# Editing a nanobody against a Litoribrevibacter ATP-cone protein

The target, an ATP-cone domain-containing protein from Litoribrevibacter: MNRTYKLIAEQGLPKFFLDGAQKYPFDAEKIFQDFYMLGKETREFKGRDASDLTNKALAIISSHKQQDAVGRSDVHNIITDLLYMCGYAKAAIFVKQRQQLQS

The starting nanobody: QVQLVESGGGLVQAGGSLRLSCAASGFTFNLSLMHWYRQAPGKEREWVAAIFAGTGSTHYADSVKGRFTISRDNAKNTVYLQMNSLKPEDTAVYYCNVLDFSNRPTTKNYWGQGTQVTVSA

Backbone model:
């Protein structure tokens, strides 16, 4: 589990997560746990799929980082689009609704 | 075989516009994330814009928001970058890039040859 996204983390993850003007430490493990819980709650995917989604999301986030940082809304949008494209529509809707409530 | 062919680069005066094209073949377009990157002399390659080909959702680097628009034509397997209000600092080689999600567990990454954009004062 941790081996796969740990390798991607060593390949240039952002150091910071931006929420407006505030910087927070980037947390790749939370992204995995979010995918894991989404798969369980929607019954759309399992732990191996959650690891695969995490690796894909981290690759995209690494590509879009600017000044070692990535925006919170950008991460939510990336996760939502990735879930839709992979066929996990219920999970994508959960993420999109959660983002709308937080903004 | 995957092929990415950029076109549309050239010389333009500041304030002008250019439209770049990236014609793609050899992969499942709807299961891909298409990017534009650019690299100016002496600088590292930087991300400019992205489009999820399947959903049409777009993302932009802060330096180009409001000036550049990424779009797609799924019938032609082509991605475009409309660049308006061009500035000399936009001068760079622009590269098309694909992240192909159709194969699991690997994500395949493909690059075009690049097209030069030069913006004169």

The site is mostly helical. The target's Ile60, Leu82 and Met85 form a hydrophobic patch, bordered by Lys56, His64 and Asp81, with an acidic pair, Asp49 and Asp52, to one side.

All structures and binding changes here come from computer prediction, and none is a lab measurement. Numbering is sequential along each chain, not by an antibody scheme. Each round edits the current lead, the best design so far.

## Round 1: F52L + F101Y

Q: The binder's Phe52, in CDR2, lies against the target's Ile60, Asp81 and Met85, while its Phe101, in CDR3, meets Lys56, Ile60, Leu82 and Met85. What does F52L + F101Y do?

A: The pair is predicted to be very harmful, leaving no reliable pose. Losing one ring, or adding a hydroxyl to the other, may disturb packing on the patch.

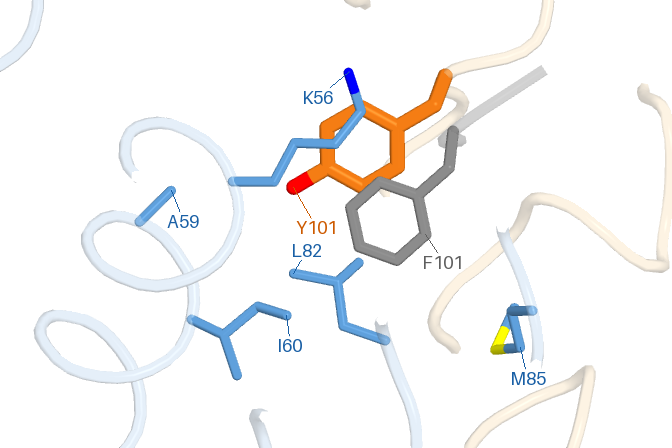
F101Y overlaid on the starting pose, with the old side chain gray, the new orange, and target residues including Lys56, Ile60 and Met85 blue. Here and below, any dashes link polar atoms that lie close in one sampled model; only those that persist from model to model count as bonds in the text.

## Round 2: F52T + R104H

Q: The binder's Arg104, in CDR3, forms salt bridges with the target's Asp49 and Asp52. What if it becomes histidine while Phe52, on the patch, becomes threonine?

A: This is predicted to be very harmful, and no convincing complex forms. Threonine covers less surface, and a short, mostly neutral histidine probably cannot keep the bridges. Either could be responsible.

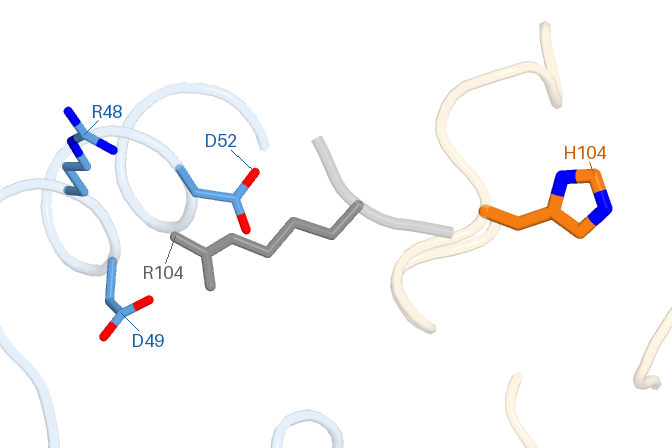
R104H overlaid on the starting pose, near target Arg48, Asp49 and Asp52.

## Round 3: L31M + F101L

Q: In the binder's CDR1, Leu31 only grazes the target's Met85. How does methionine fare there, with leucine replacing Phe101 on the patch?

A: L31M + F101L is predicted to be helpful and becomes the current lead. Met31 still grazes Met85, and Leu101 keeps the ring's partners except Leu82. The binder's His59 gains a hydrogen bond to target Asp81, and its Asn103 and Thr107 reach Lys56, though Arg104 loses the Asp52 bridge. The loops may be resettling, but neither edit can be singled out.

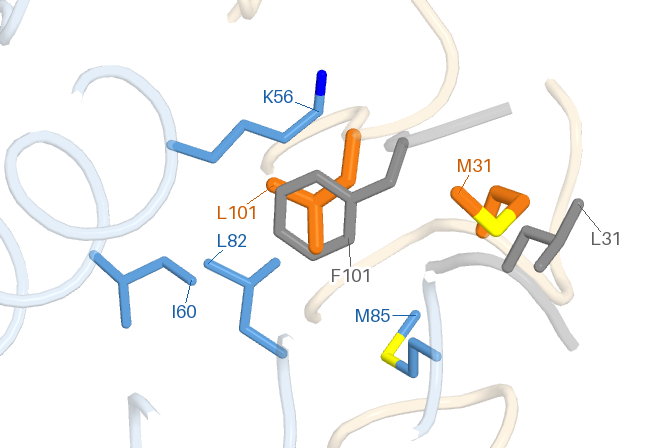
F101L and L31M beside target Lys56, Ile60, Leu82 and Met85.

## Round 4: F52Y + L101I

Q: The binder's Phe52 and Leu101 both rest on the target's Ile60 and Met85. Can their close relatives, tyrosine and isoleucine, stand in?

A: Together they are predicted to be very harmful. Tyr52 trades Ile60 for target His64, while Ile101 keeps Met85 and makes a backbone hydrogen bond with Lys56. Both leave Ile60, a plausible cause.

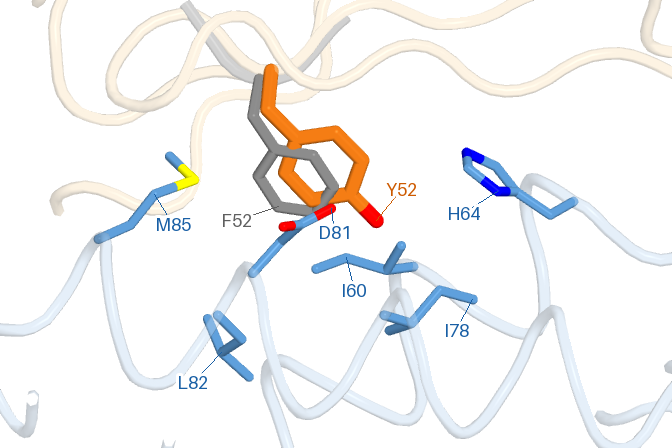
F52Y among target residues including Ile60, His64, Asp81 and Met85.

## Round 5: S57G

Q: The binder's Ser57, in CDR2, hydrogen-bonds to the target's Asp81. What happens when S57G removes the side chain?

A: The edit is predicted to be helpful and is carried forward. Gly57 hardly reaches Asp81, and binder Thr107 leaves Lys56, but the binder's Met31, Phe52 and Thr55 gain packing on the target's Met85, Leu82 and Tyr84, respectively. Glycine's small size and flexibility may let its neighbours settle closer, outweighing the lost bond.

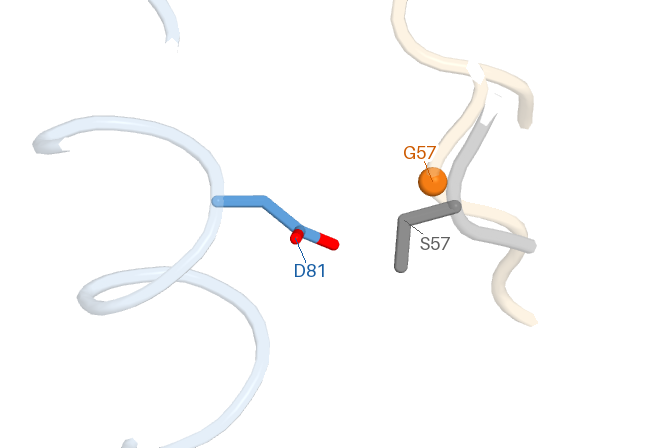
S57G beside target Asp81.

## Round 6: N30D + S32D

Q: Asn30 and Ser32, in the binder's CDR1, each just brush the target's Met85. What if both become aspartate?

A: The result is predicted to be very harmful. Asp30 has no stable contact, Asp32 still brushes Met85, and binder Phe52 loses target Leu82. These small shifts explain little, though two negative charges may be costly beside a hydrophobic patch.

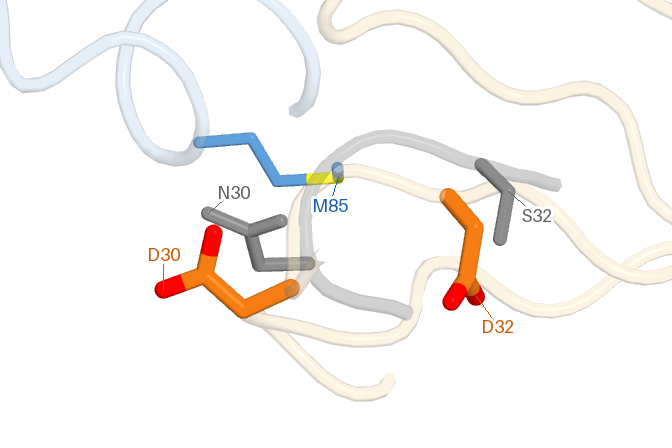
S32D and N30D near target Met85.

## Round 7: M31I + L33R

Q: The binder's Met31 leans on target Met85, and its CDR1 neighbour Leu33 on target Ile60. How do isoleucine and arginine compare?

A: M31I + L33R is predicted to be very harmful, with no dependable pose. Burying arginine's charge against Ile60 is a likely problem, although the branched isoleucine could contribute.

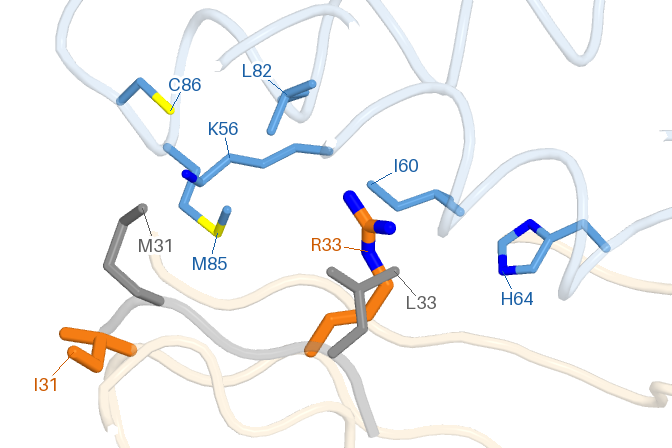
L33R and M31I overlaid on the lead's pose, near target Ile60, His64 and Met85.

## Round 8: N103D + N109D

Q: In the binder's CDR3, Asn103 now only skims the target's Lys56, and Asn109 its Glu10. What do aspartates do here?

A: They are predicted to be harmful, though less so than the CDR1 pair. Asp103 makes a backbone hydrogen bond with Lys56, Asp109 skims target Leu7, and binder Leu101 gains Leu82. These contacts do not explain the decline.

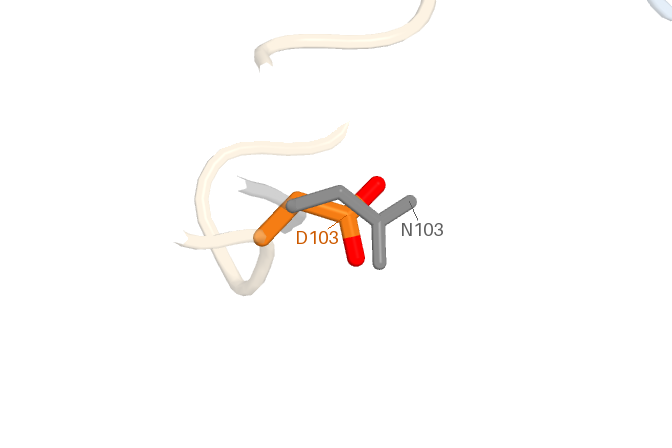
N103D, with no target residue close enough to draw.

## Round 9: N30D + F52I

Q: The binder's Asn30 sits at the fringe of target Met85, while its Phe52 now covers Ile60, Asp81, Leu82 and Met85. What comes of N30D + F52I?

A: The combination is predicted to be very harmful, and its placement is uncertain. Isoleucine may not replace a broad ring, but N30D also features in round 6, so the blame stays open.

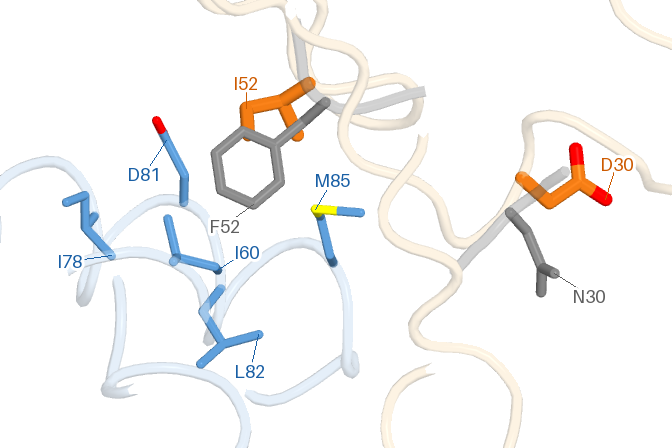
F52I and N30D with target Ile60, Ile78, Asp81, Leu82 and Met85.

## Round 10: L33P + L101I

Q: The binder's Leu33 and Leu101 share target Ile60, and Leu101 also has a backbone hydrogen bond with Lys56. What if they become proline and isoleucine?

A: This too is predicted to be very harmful, yielding no trustworthy pose. Proline may distort the backbone, and isoleucine may miss Ile60, as it does in round 4.

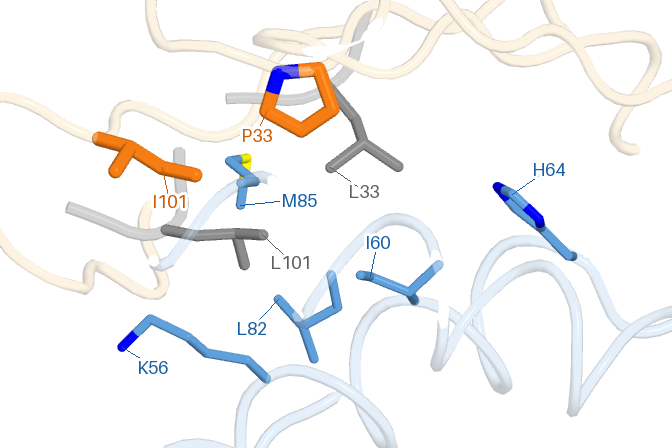
L101I and L33P overlaid on the lead's pose, near target Lys56, Ile60 and Met85.

## Round 11: N30T + L33N

Q: Binder Asn30 scarcely meets target Met85, whereas binder Leu33 sits against Ile60. How does N30T + L33N fare?

A: The prediction is that it is very harmful, with no clear binding pose. Asparagine is near leucine in size but polar, so it probably suits Ile60 poorly. Threonine's share is unknown.

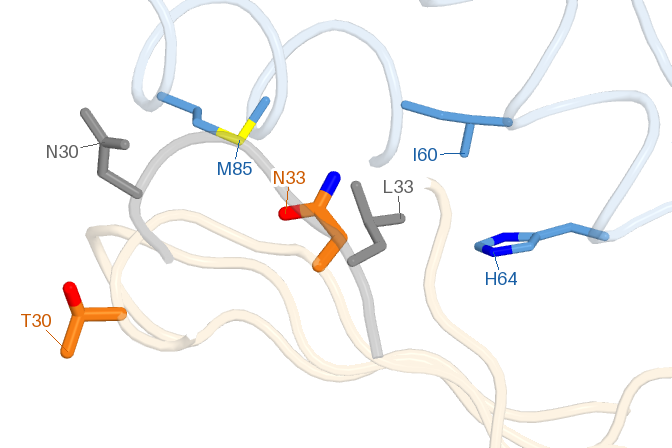
L33N and N30T overlaid on the lead's pose, near target Ile60, His64 and Met85.

## Round 12: L101D

Q: The binder's Leu101 touches the target's Ile60, Met85 and positively charged Lys56. What does a negative side chain do there?

A: L101D alone is predicted to be very harmful, and the nanobody cannot be placed reliably. Any attraction to Lys56 apparently fails to repay lost packing and the cost of stripping water from a carboxylate.

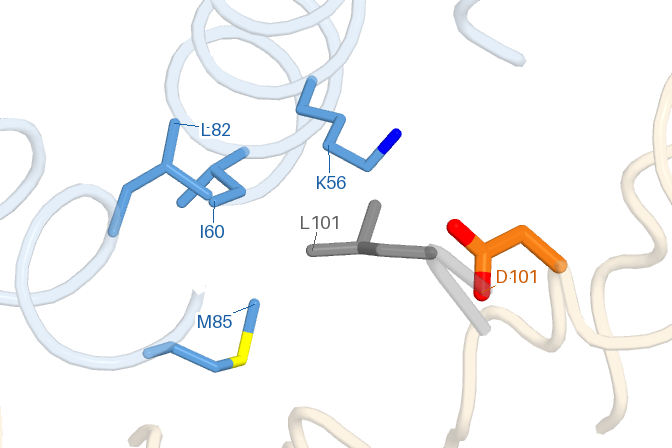
L101D overlaid on the lead's pose, among target Lys56, Ile60, Leu82 and Met85.

## Round 13: L101F

Q: What if that same leucine, against target Lys56, Ile60 and Met85, returns to phenylalanine?

A: L101F is predicted to be harmless, an essentially neutral change, and the current lead keeps leucine. The ring packs against the same three residues without the backbone hydrogen bond. Either side chain seems to serve in this background, so round 3's gain cannot simply be assigned to leucine.

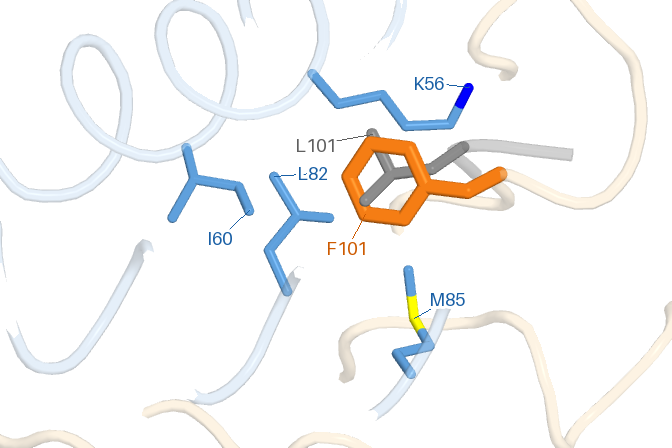
L101F among target Lys56, Ile60, Leu82 and Met85.

## Round 14: L33A + F52Y

Q: The binder's Leu33 and Phe52 both cover target Ile60. What follows from shrinking the first to alanine and extending the second to tyrosine?

A: The exchange is predicted to be very harmful, and no credible pose emerges. Alanine may leave a gap, and tyrosine may shift off Ile60 as in round 4.

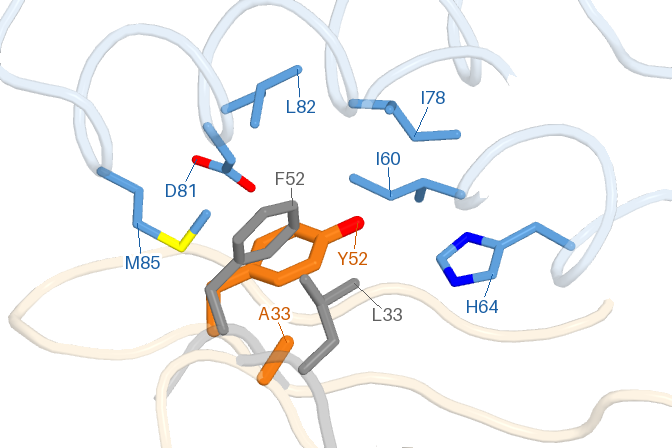
F52Y and L33A overlaid on the lead's pose, near target Ile60, His64 and Asp81.

## Round 15: N30Y + T107N

Q: Binder Asn30 makes only glancing contact with target Met85, and Thr107, in CDR3, rests on target Ala59. What does N30Y + T107N do?

A: It is predicted to be helpful, and both edits join the current lead. Tyr30 packs against Met85 and hydrogen-bonds to its backbone, while Asn107 trades Ala59 for a hydrogen bond to target Asn55. Either or both may help secure the interface's rim.

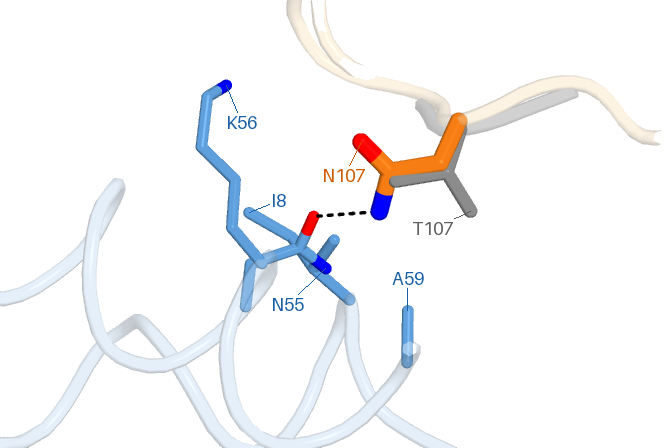
T107N with target Ile8, Asn55, Lys56 and Ala59.

## Round 16: G57S + L101F

Q: The binder's Gly57 lightly touches target Asp81, and its Leu101 now lies against Lys56 and Ile60. What if both revert to their starting residues?

A: Reverting is predicted to be very harmful. Ser57 and binder Thr55 hydrogen-bond to Asp81, and Phe101 adds Leu82 and Met85. However, binder Tyr30 loses its packing on Met85, and framework residues Tyr37 and Trp47 lose contacts with target Ser63. The local gains may cost the binder its wider fit.

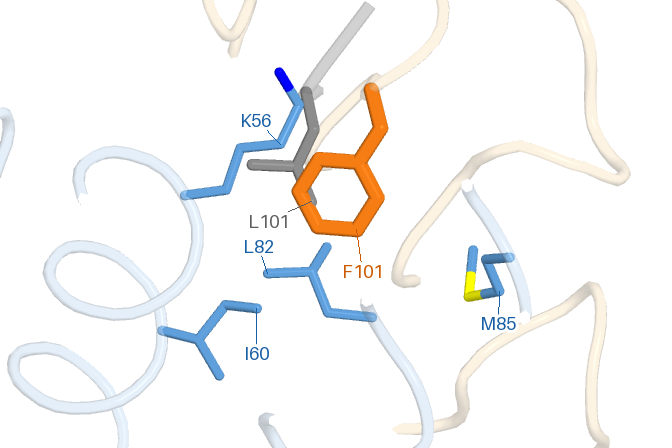
L101F beside target Lys56, Ile60, Leu82 and Met85.

## Round 17: M31L + L101F

Q: Binder Met31 presses on target Met85, and binder Leu101 on Lys56 and Ile60. How does restoring this original pair turn out?

A: It is predicted to be very harmful. Leu31 only grazes Met85, and Phe101 adds Leu82 but lacks the backbone bond. Despite some gains elsewhere, the binder's Tyr30 loses packing on Met85, Tyr37 its bond to Ser63, and Trp47 its contact with Gln66. Since L101F is neutral in round 13, Met31 may matter, or the ring may suit this newer lead less well.

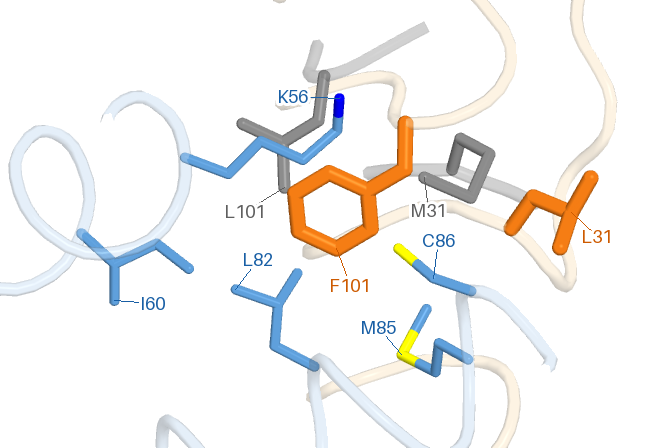
L101F and M31L with target Lys56, Ile60, Leu82, Met85 and Cys86.

## Round 18: F52L

Q: The binder's Phe52 spans the target's Ile60, Asp81, Leu82 and Met85. Can leucine take its place when nothing else changes?

A: F52L is predicted to be very harmful, leaving no well-defined pose. This isolated edit suggests that hydrophobicity is not enough, and that the position needs the ring's size and flat shape.

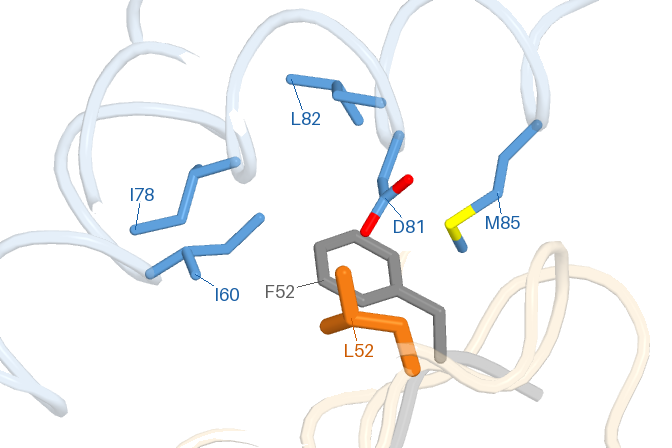
F52L among target Ile60, Ile78, Asp81, Leu82 and Met85.

## The resulting design

The best design is round 15's, carrying N30Y + L31M + S57G + F101L + T107N. Its predicted binding is far better than the starting nanobody's, and its interface is modelled with confidence.

Its sequence: QVQLVESGGGLVQAGGSLRLSCAASGFTFYMSLMHWYRQAPGKEREWVAAIFAGTGGTHYADSVKGRFTISRDNAKNTVYLQMNSLKPEDTAVYYCNVLDLSNRPTNKNYWGQGTQVTVSA

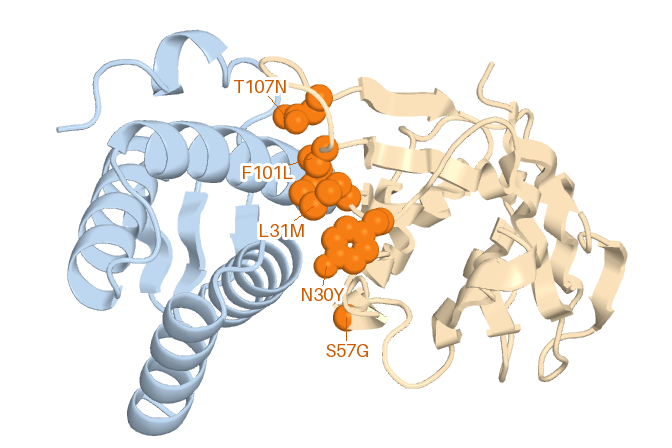
The final complex, with the target pale blue, the binder pale orange and side chains that differ from the start as orange spheres.

## What this target wants

The predictions favor hydrophobic cover for the target's Ile60 and its surroundings, supplied by the binder's Leu33, Phe52, Leu99 and Leu101. Every variant replacing Phe52 or Leu33 fares far worse, although Leu33 never changes alone. At 101, leucine is the safest choice, with phenylalanine its equal in one background.

Around that core, they favor glycine at binder position 57, Tyr30 and Met31 against target Met85, and Asn107 bonded to target Asn55. Only glycine's benefit is isolated. The modelled interface also uses binder His35 at target His64, His59 at Asp81, Arg104 at Asp49 and Asp52, and framework Tyr37 and Trp47 at Ser63.

The predictions argue against leucine at 52 and aspartate at 101. Paired edits also caution against small, polar or charged residues at 33, isoleucine at 101 and added aspartates in either CDR1 or CDR3. An extra hydrogen bond is no guarantee of progress, so judge each edit by how the whole binder sits on the patch.